Q: The target is a cystatin domain-containing protein from Brassicaceae.

Target sequence: MPSPIGSDVPPSPKREKVEETTSDDSDDDYYEQLEFFNQEMRKGGGYEIDFSKFRNCFDWQSLDLDDIEMADENRDLMAMLSNRALAKLNDENGTSLELGKILRANFHPSAGSTYYISFEVNDPSDGNQTKPYQAVVFHHFAGNVRVRSCNPKPPSS

Starting binder: EELYNSEKFTKEELEEIFKNVLKYLKFYAKHEIYFEADDFKELIEFGEFYLKNGDDDDSEDKKEAKKNIEILKEILAKR

Predicted starting complex, target first:
Amino acid sequence: MPSPIGSDVPPSPKREKVEETTSDDSDDDYYEQLEFFNQEMRKGGGYEIDFSKFRNCFDWQSLDLDDIEMADENRDLMAMLSNRALAKLNDENGTSLELGKILRANFHPSAGSTYYISFEVNDPSDGNQTKPYQAVVFHHFAGNVRVRSCNPKPPSS
Amino acid sequence: EELYNSEKFTKEELEEIFKNVLKYLKFYAKHEIYFEADDFKELIEFGEFYLKNGDDDDSEDKKEAKKNIEILKEILAKR
Repeated sequence: MPSPIGSDVPPSPKREKVEETTSDDSDDDYYEQLEFFNQEMRKGGGYEIDFSKFRNCFDWQSLDLDDIEMADENRDLMAMLSNRALAKLNDENGTSLELGKILRANFHPSAGSTYYISFEVNDPSDGNQTKPYQAVVFHHFAGNVRVRSCNPKPPSS
Repeated sequence: EELYNSEKFTKEELEEIFKNVLKYLKFYAKHEIYFEADDFKELIEFGEFYLKNGDDDDSEDKKEAKKNIEILKEILAKR
């Protein structure tokens, strides 16, 4: 469960236009927030989400890796998923990348949960250099895992 | 062999799987929330698993699931 509490959520700045004339219909506000969410997600993707921009995140959440009660379980799950992604990548490329730190993870519901995981790898073939990687991994309701992608983190724009 | 073989799950696990599949089929079909194509494909797969292994063929939940699966397929086809 993420902090902070939503008392800091500002009014949406996207409602400057006359389109606010339907003041009695919460469905119009809902779909405006959905359109805004979708636009921002198409720009930024699922790995780095500024949840403070949104009044509604449509069940996307950040995984709390520092929660006193859940951090070990959350980090263990992310490590398991990331190792599955690295194992697949290593097999495909003939490499030996090793998991380093888990940096962050975001997720949304699907037929389980779909995790967007940011992590470091250590590359023994390149001076044991630490490199940023990211993966999208589906974790089925029944516990099965499907790796969708695992790539070096692209450069910041 | 198949991720979606009903014999791999307890009855309680199947009930939980079906409940969540029905919930998220409806949610995604109604809202067209930003997802990657693989999210839609996997949810459609689980929806079809429910149709094959779930409630009676004439249940309202199956009728709704069929409708929502078709909506998700249409969304996926646009991509």

A: All structures and binding outcomes here are computational predictions, not measurements.

Q: The first variant is I33E+E42N. Binder Ile33 touches target Leu34 and Phe58, while binder Glu42 meets Phe138 and forms salt bridges with Arg146 and Arg148. What happens?

A: The pair is computed to be unfavorable. No reliable binding arrangement emerges, so new contacts are unknown. Losing hydrophobic contact, charge pairing or both could be responsible.

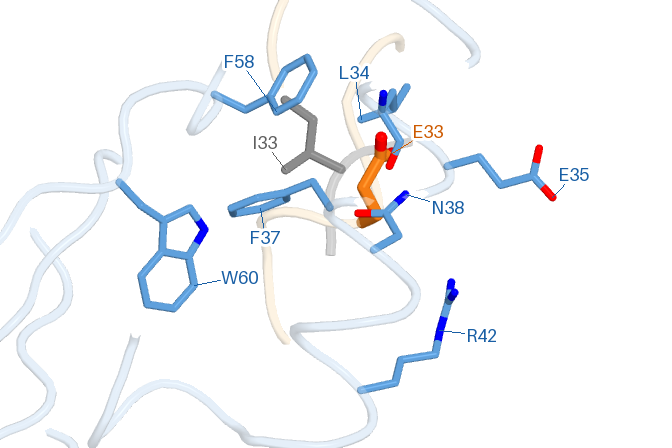
I33E overlaid on the earlier pose near target Leu34 and Phe58, with the old side chain gray, the new orange and target residues blue. Only one of the repeated predictions is pictured each time, with dashes for its possible hydrogen bonds; the text counts only contacts that most of the models share.

Q: What about F35Y+F46W? Binder Phe35 rests against target His108, and Phe46 against Ala111, Phe138 and His140.

A: It is computed to be neutral. Tyr35 hydrogen-bonds to target Trp60 and the Phe58 backbone, while Trp46 loses Phe138. Gains and losses may cancel.

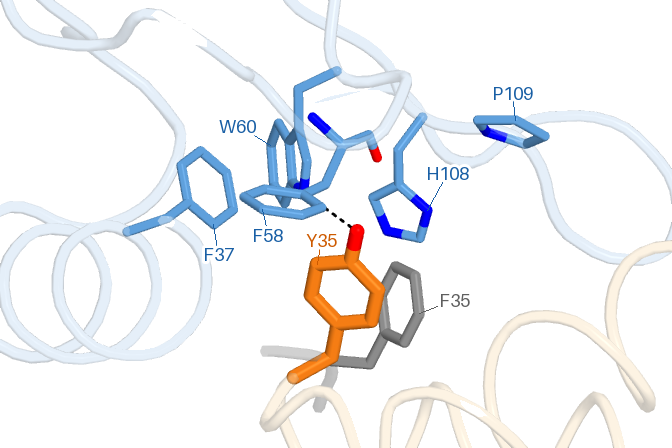
F35Y with target Phe58, Trp60 and His108.

Q: And Y4H+F9L? Binder Tyr4 touches target His140 and hydrogen-bonds to Arg146; Phe9 touches Ala142.

A: Predicted binding hardly changes. His4 makes no lasting contact and Leu9 keeps Ala142, suggesting that neither original ring is essential here.

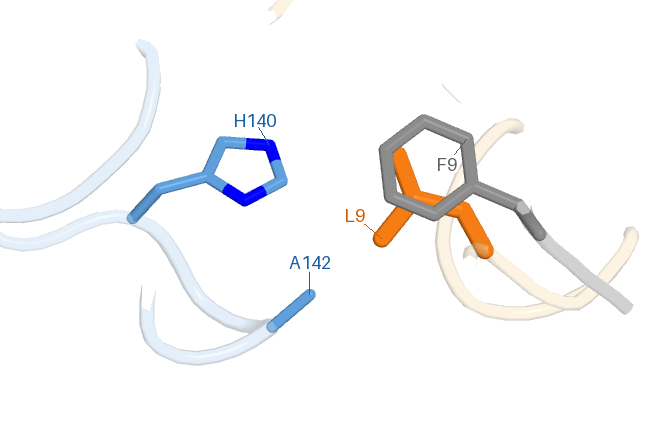
F9L with target His140 and Ala142.

Q: Next is V21N+H31E. Binder Val21 grazes target Phe141, and His31 lies against and hydrogen-bonds to target Tyr30.

A: This is computed to be favorable and becomes the incumbent. Asn21 settles against Phe141, as do binder Ile17 and Phe46, while Glu31 hydrogen-bonds to target Tyr31. Fuller coverage of Phe141 may help, but neither edit can be credited alone.

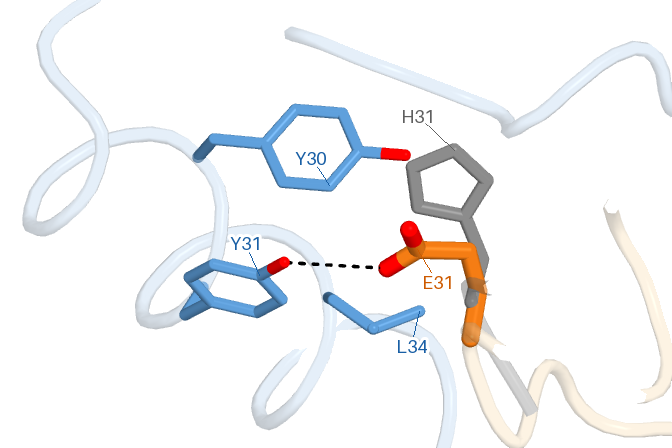
H31E with target Tyr30, Tyr31 and Leu34.

Q: What does L3F+L43M add? Binder Leu3 now touches target Phe138, His140, Asn144 and Arg146; Leu43 skims Ser110 and Ala111.

A: Also computed to be favorable, it gives a new incumbent. Phe3 keeps the same partners, and Met43 contacts Ser110. A broad ring may cover that strand surface better, and flexible methionine may reach the loop more easily.

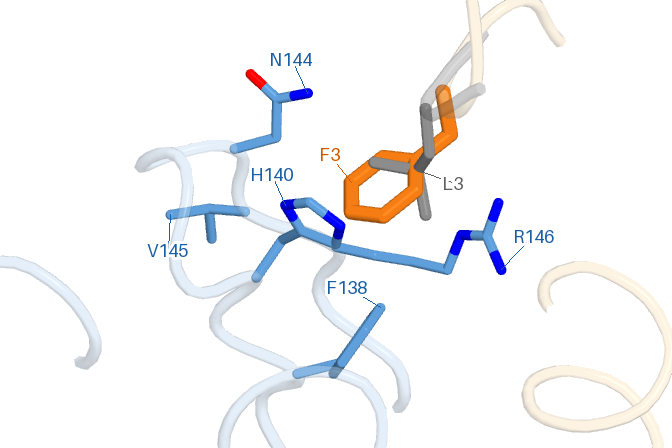
L3F with target Phe138, His140, Asn144, Val145 and Arg146.

Q: How does Y34I+D39V fare? Binder Tyr34 contacts target Asn38, Met41, Arg42 and Trp60. Asp39 hydrogen-bonds to His108 and pairs with Arg148.

A: The computed effect is neutral. Ile34 only brushes target Arg42, and Val39 lies against His108 and Ser110. New contacts, including a hydrogen bond from binder Tyr24 to Asp59, may compensate.

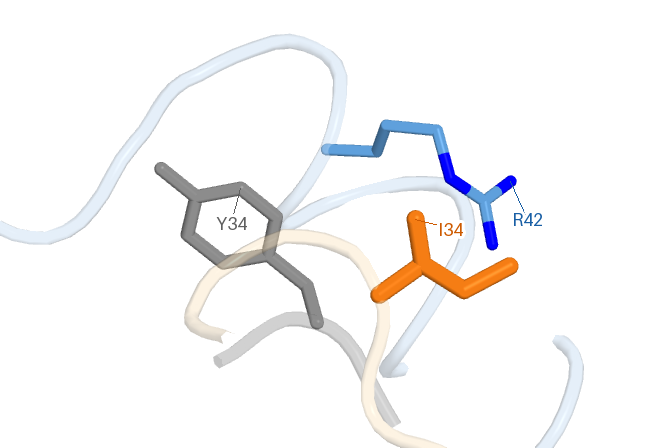
Y34I near target Arg42, with the old binder overlaid on the new pose.

Q: And Y28V+E42D? Binder Tyr28 hydrogen-bonds to target His108 and the Pro109 backbone; Glu42 still meets Phe138, Arg146 and Arg148.

A: That is computed to be strongly unfavorable. Asp42 keeps its partners, but Val28 loses touch with the target. The likelier cause is valine's lack of reach and of a hydroxyl, though that edit is not isolated.

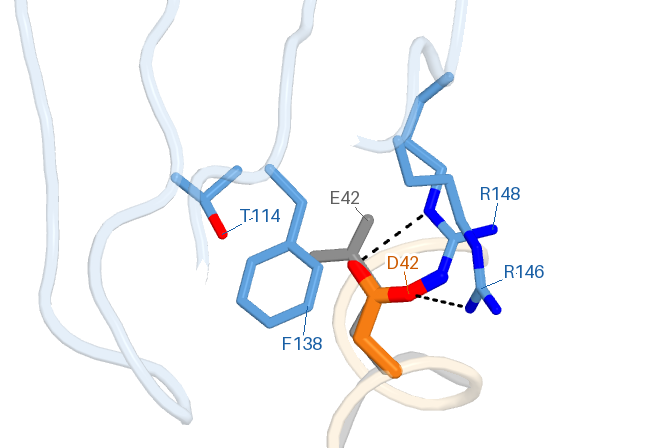
E42D with target Phe138, Arg146 and Arg148, the old binder overlaid on the new pose.

Q: Consider N21V+F35Q. Binder Asn21 now touches target Ala111, and Phe35 touches His108.

A: The variant is computed to be very unfavorable. Val21 scarcely reaches Ala111, and Gln35 hydrogen-bonds to His108. That bond may poorly replace ring contact, and undoing V21N may also cost something.

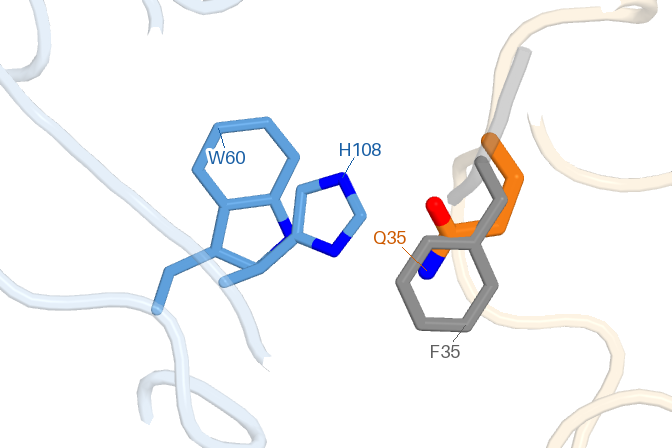
F35Q with target Trp60 and His108.

Q: What of Y28M+Y34N? These binder tyrosines contact the target's His108 and Pro109, and its Asn38, Met41, Arg42 and Trp60, respectively.

A: Replacing both is computed to be unfavorable. Met28, like valine, finds no stable partner. Asn34 hydrogen-bonds to the target's Asn38 backbone and touches Arg42, but loses Met41 and Trp60, probably being too small and polar to cover them.

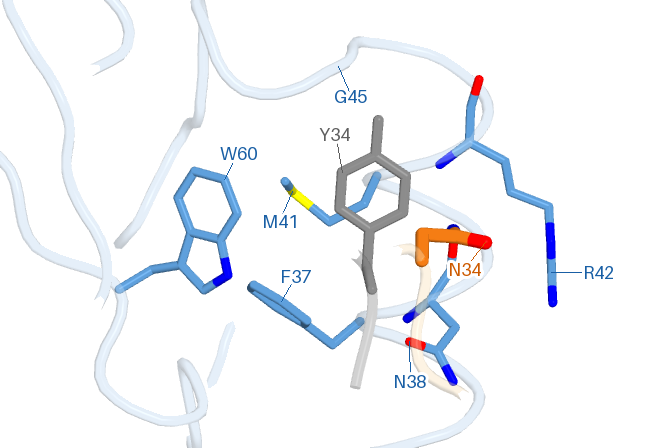
Y34N with target Asn38, Met41, Arg42 and Trp60.

Q: Then E42R+M43I? Binder Glu42 pairs with target Arg146 and Arg148, and Met43 touches Ser110.

A: It is computed to be unfavorable. Ile43 keeps Ser110, but the binder's Arg42 trades the salt bridges for a positive charge beside Arg146. Repulsion is a plausible cause.

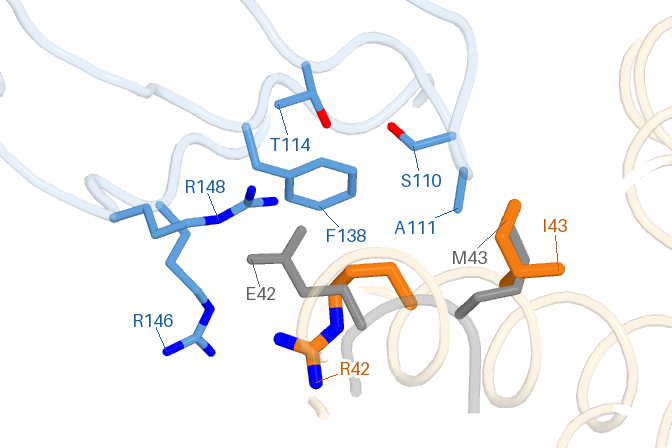
E42R and M43I with target Ser110, Phe138, Arg146 and Arg148.

Q: How about F27R+E31N? Binder Phe27 lies against target Phe58, and Glu31 touches and hydrogen-bonds to target Tyr30.

A: Computed to be favorable, this becomes the incumbent. Arg27 forms a salt bridge with Asp59, and Asn31 holds Tyr30 through a backbone hydrogen bond. The binder shifts: its Asn20 bonds to the Ser110 backbone, while its Tyr28 gives up its hydrogen bonds. Adding a positive charge and removing a negative one may suit this region near Asp59.

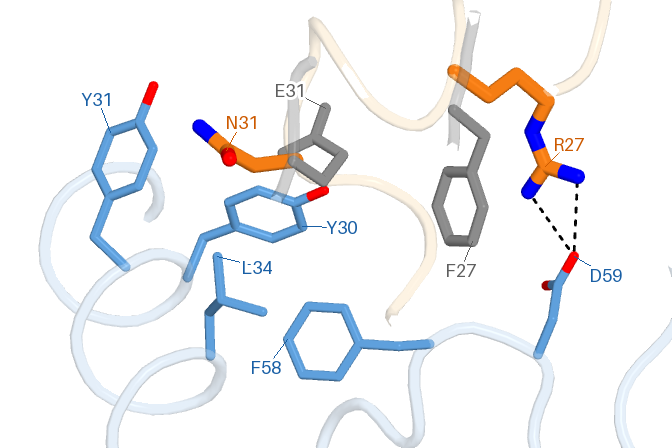
F27R and E31N with target Tyr30, Phe58 and Asp59.

Q: Next comes K30P+D38M. Binder Lys30 grazes target Tyr30, and binder Asp38 touches Arg148.

A: The result is computed to be strongly unfavorable. Met38 contacts Arg146 and Arg148, Pro30 skims target Leu34 and Asn38, and the pose moves. Proline may distort the end of the first helix, and methionine offers the arginines no opposite charge.

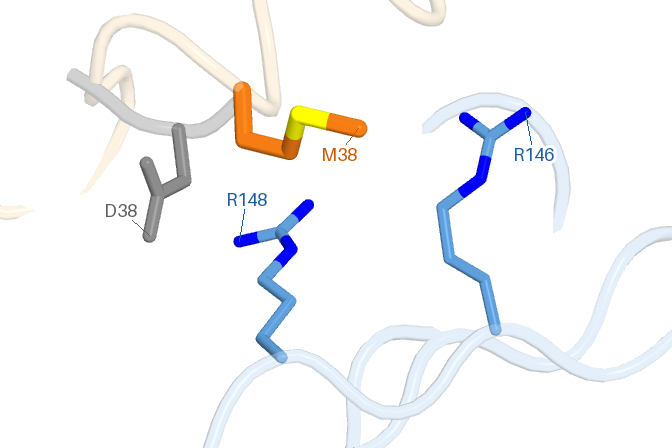
D38M with target Arg146 and Arg148.

Q: And N20R+F40L? Binder Asn20 bonds to the target's Ser110 backbone and touches Phe141; Phe40 has no regular target contact.

A: This too is computed to be very unfavorable. The binder shifts, with Arg20 keeping Phe141 but losing the hydrogen bond. Arginine may be too long for that bond, while Leu40, still off the interface, could affect the fold.

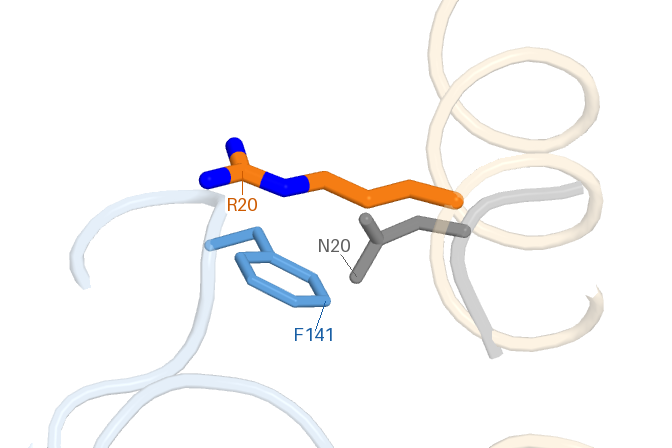
N20R with target Phe141, the old binder overlaid on the new pose.

Q: What about E7D+A77K, where neither binder residue consistently touches the target?

A: It is computed to be strongly unfavorable. Both replacements stay off the interface, and the contacts do not explain the drop.

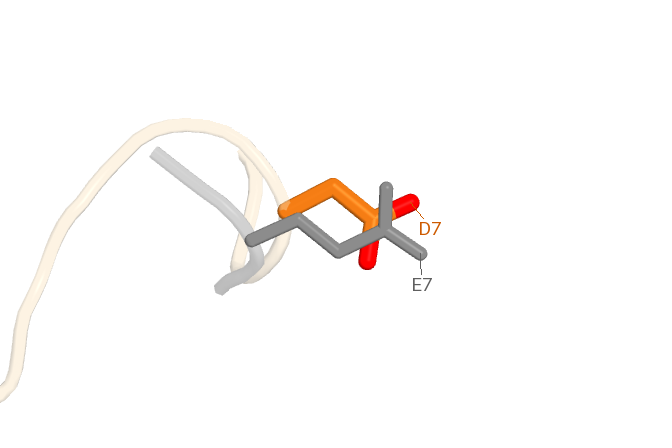
E7D, with no target residue close enough to draw.

Q: What happens with N20R+N31H? Binder Asn20 contacts target Ser110 and Phe141, and Asn31 contacts target Tyr30.

A: Together they are computed to be highly unfavorable. His31 still touches and hydrogen-bonds to Tyr30, while Arg20 again lacks the Ser110 bond. That recurring loss casts suspicion on N20R without isolating it.

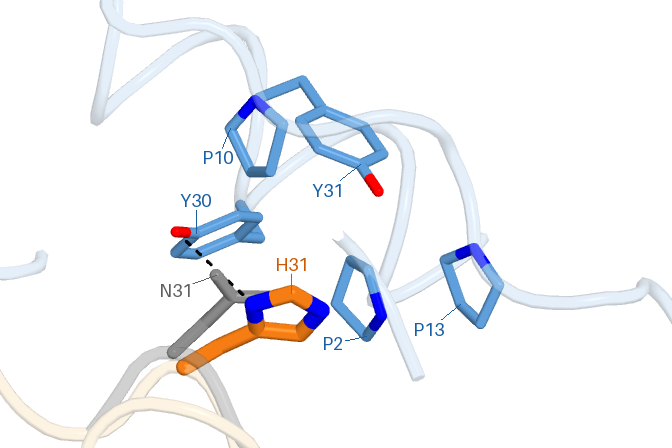
N31H with target Tyr30 and Tyr31, the old binder overlaid on the new pose.

Q: And E2D+N31E? Binder Glu2 has no stable target partner; Asn31 makes its backbone bond to target Tyr30.

A: The change is computed to be unfavorable. Asp2 stays free and Glu31 hydrogen-bonds to Tyr30, but the pose shifts and binder Asn20 loses its Ser110 bond. Glutamate was part of an earlier gain, so its worth probably depends on the pose.

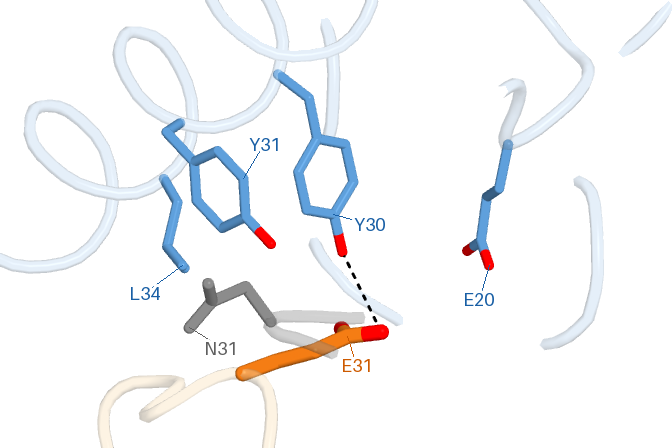
N31E with target Glu20, Tyr30, Tyr31 and Leu34.

Q: How does E32A+I33D do? Binder Glu32 makes a backbone hydrogen bond to target Tyr30, and Ile33 touches Asp59.

A: It is computed to be strongly unfavorable. Ala32 loses contact and Asp33 moves to target Asn38 as the binder shifts. As with I33E, an acid may be a poor substitute for a hydrophobic group here.

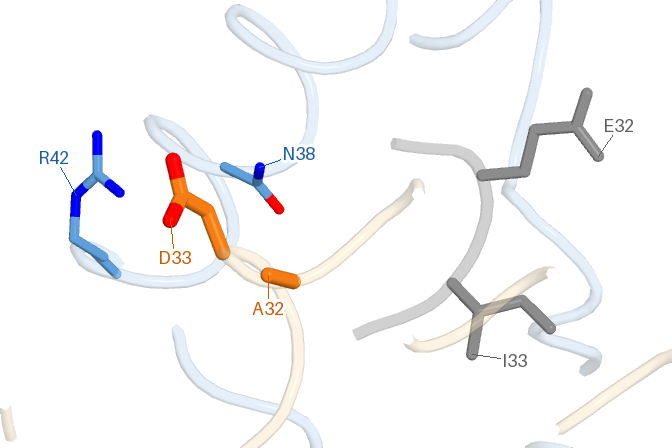
E32A and I33D near target Asn38 and Arg42, the old binder overlaid on the new pose.

Q: Consider I17L+Y34F. Binder Ile17 touches target His140. Tyr34 nestles among target Phe37, Asn38, Met41, Phe58 and Trp60, with its side chain hydrogen-bonded to Asn38.

A: This pair is computed to be unfavorable. The pose changes, and Leu17 merely brushes Phe141. Phe34 retains Met41, Trp60 and a backbone bond to Asn38, but loses Phe37 and Phe58. The hydroxyl may help seat the ring in this pose.

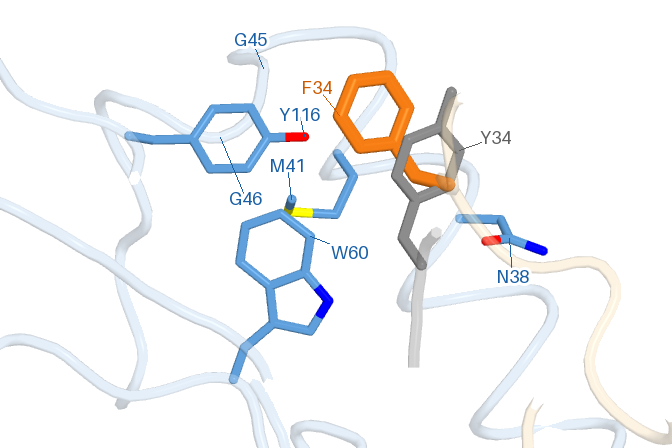
Y34F with target Asn38, Met41 and Trp60, the old binder overlaid on the new pose.

Q: What about N20A+E45P? Binder Asn20 contacts target Ser110 and Phe141, and Glu45 pairs with Arg146.

A: The outcome is computed to be very unfavorable. Ala20 touches Ala111 instead, Pro45 makes no lasting contact, and the binder shifts. Lost polar bonds and a proline disrupting the second helix could both contribute.

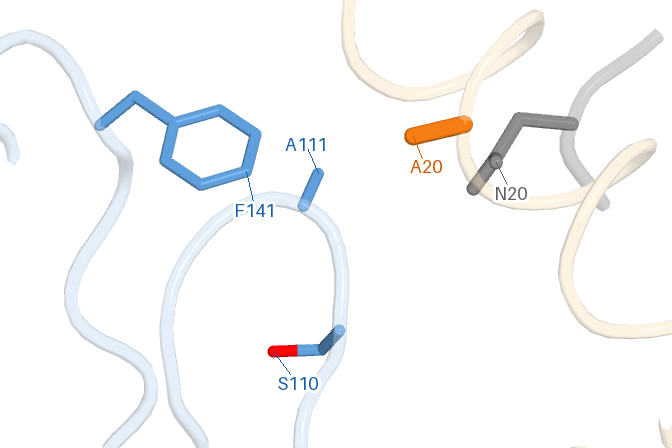
N20A with target Ser110, Ala111 and Phe141.

Q: Which design is best overall?

A: The incumbent carrying L3F+V21N+F27R+H31N+L43M. It is computed to be far more favorable than the start, with a confidently predicted interface.

Final sequence: EEFYNSEKFTKEELEEIFKNNLKYLKRYAKNEIYFEADDFKEMIEFGEFYLKNGDDDDSEDKKEAKKNIEILKEILAKR

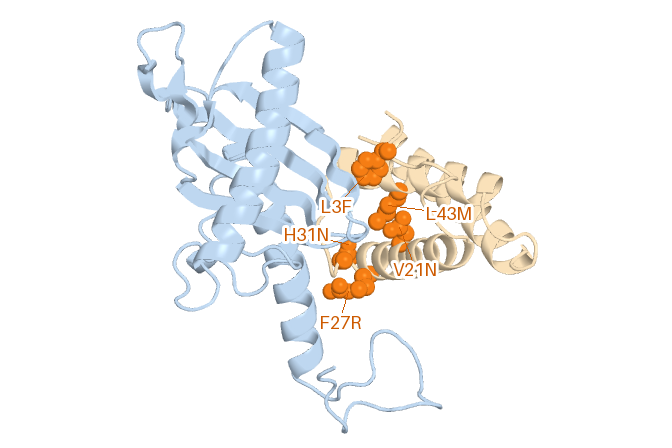
The final complex, with the target pale blue, the binder pale orange and changed side chains as orange spheres.

Q: What does this target want from a binder?

A: The predictions favor aromatic cover: binder Phe3 on target Phe138 and His140, Phe35 on His108, and Tyr34 among Phe37, Met41 and Trp60, although Ile34 is tolerated alongside Val39 in an earlier pose. They also favor complementary charges, with binder Arg27 facing Asp59 and binder Asp39, Glu42 and Glu45 facing Arg146 and Arg148. Compact amides suit binder position 20, beside the Ser110 backbone, and position 31, beside target Tyr30. Binder Asn21 and Met43 are worth keeping, as is Tyr28, despite its lost hydrogen bonds.

The predictions disfavor acids at binder position 33, a positive charge at 42, arginine or alanine at 20, and proline in the helices. Since every variant pairs its edits, these preferences remain inferences.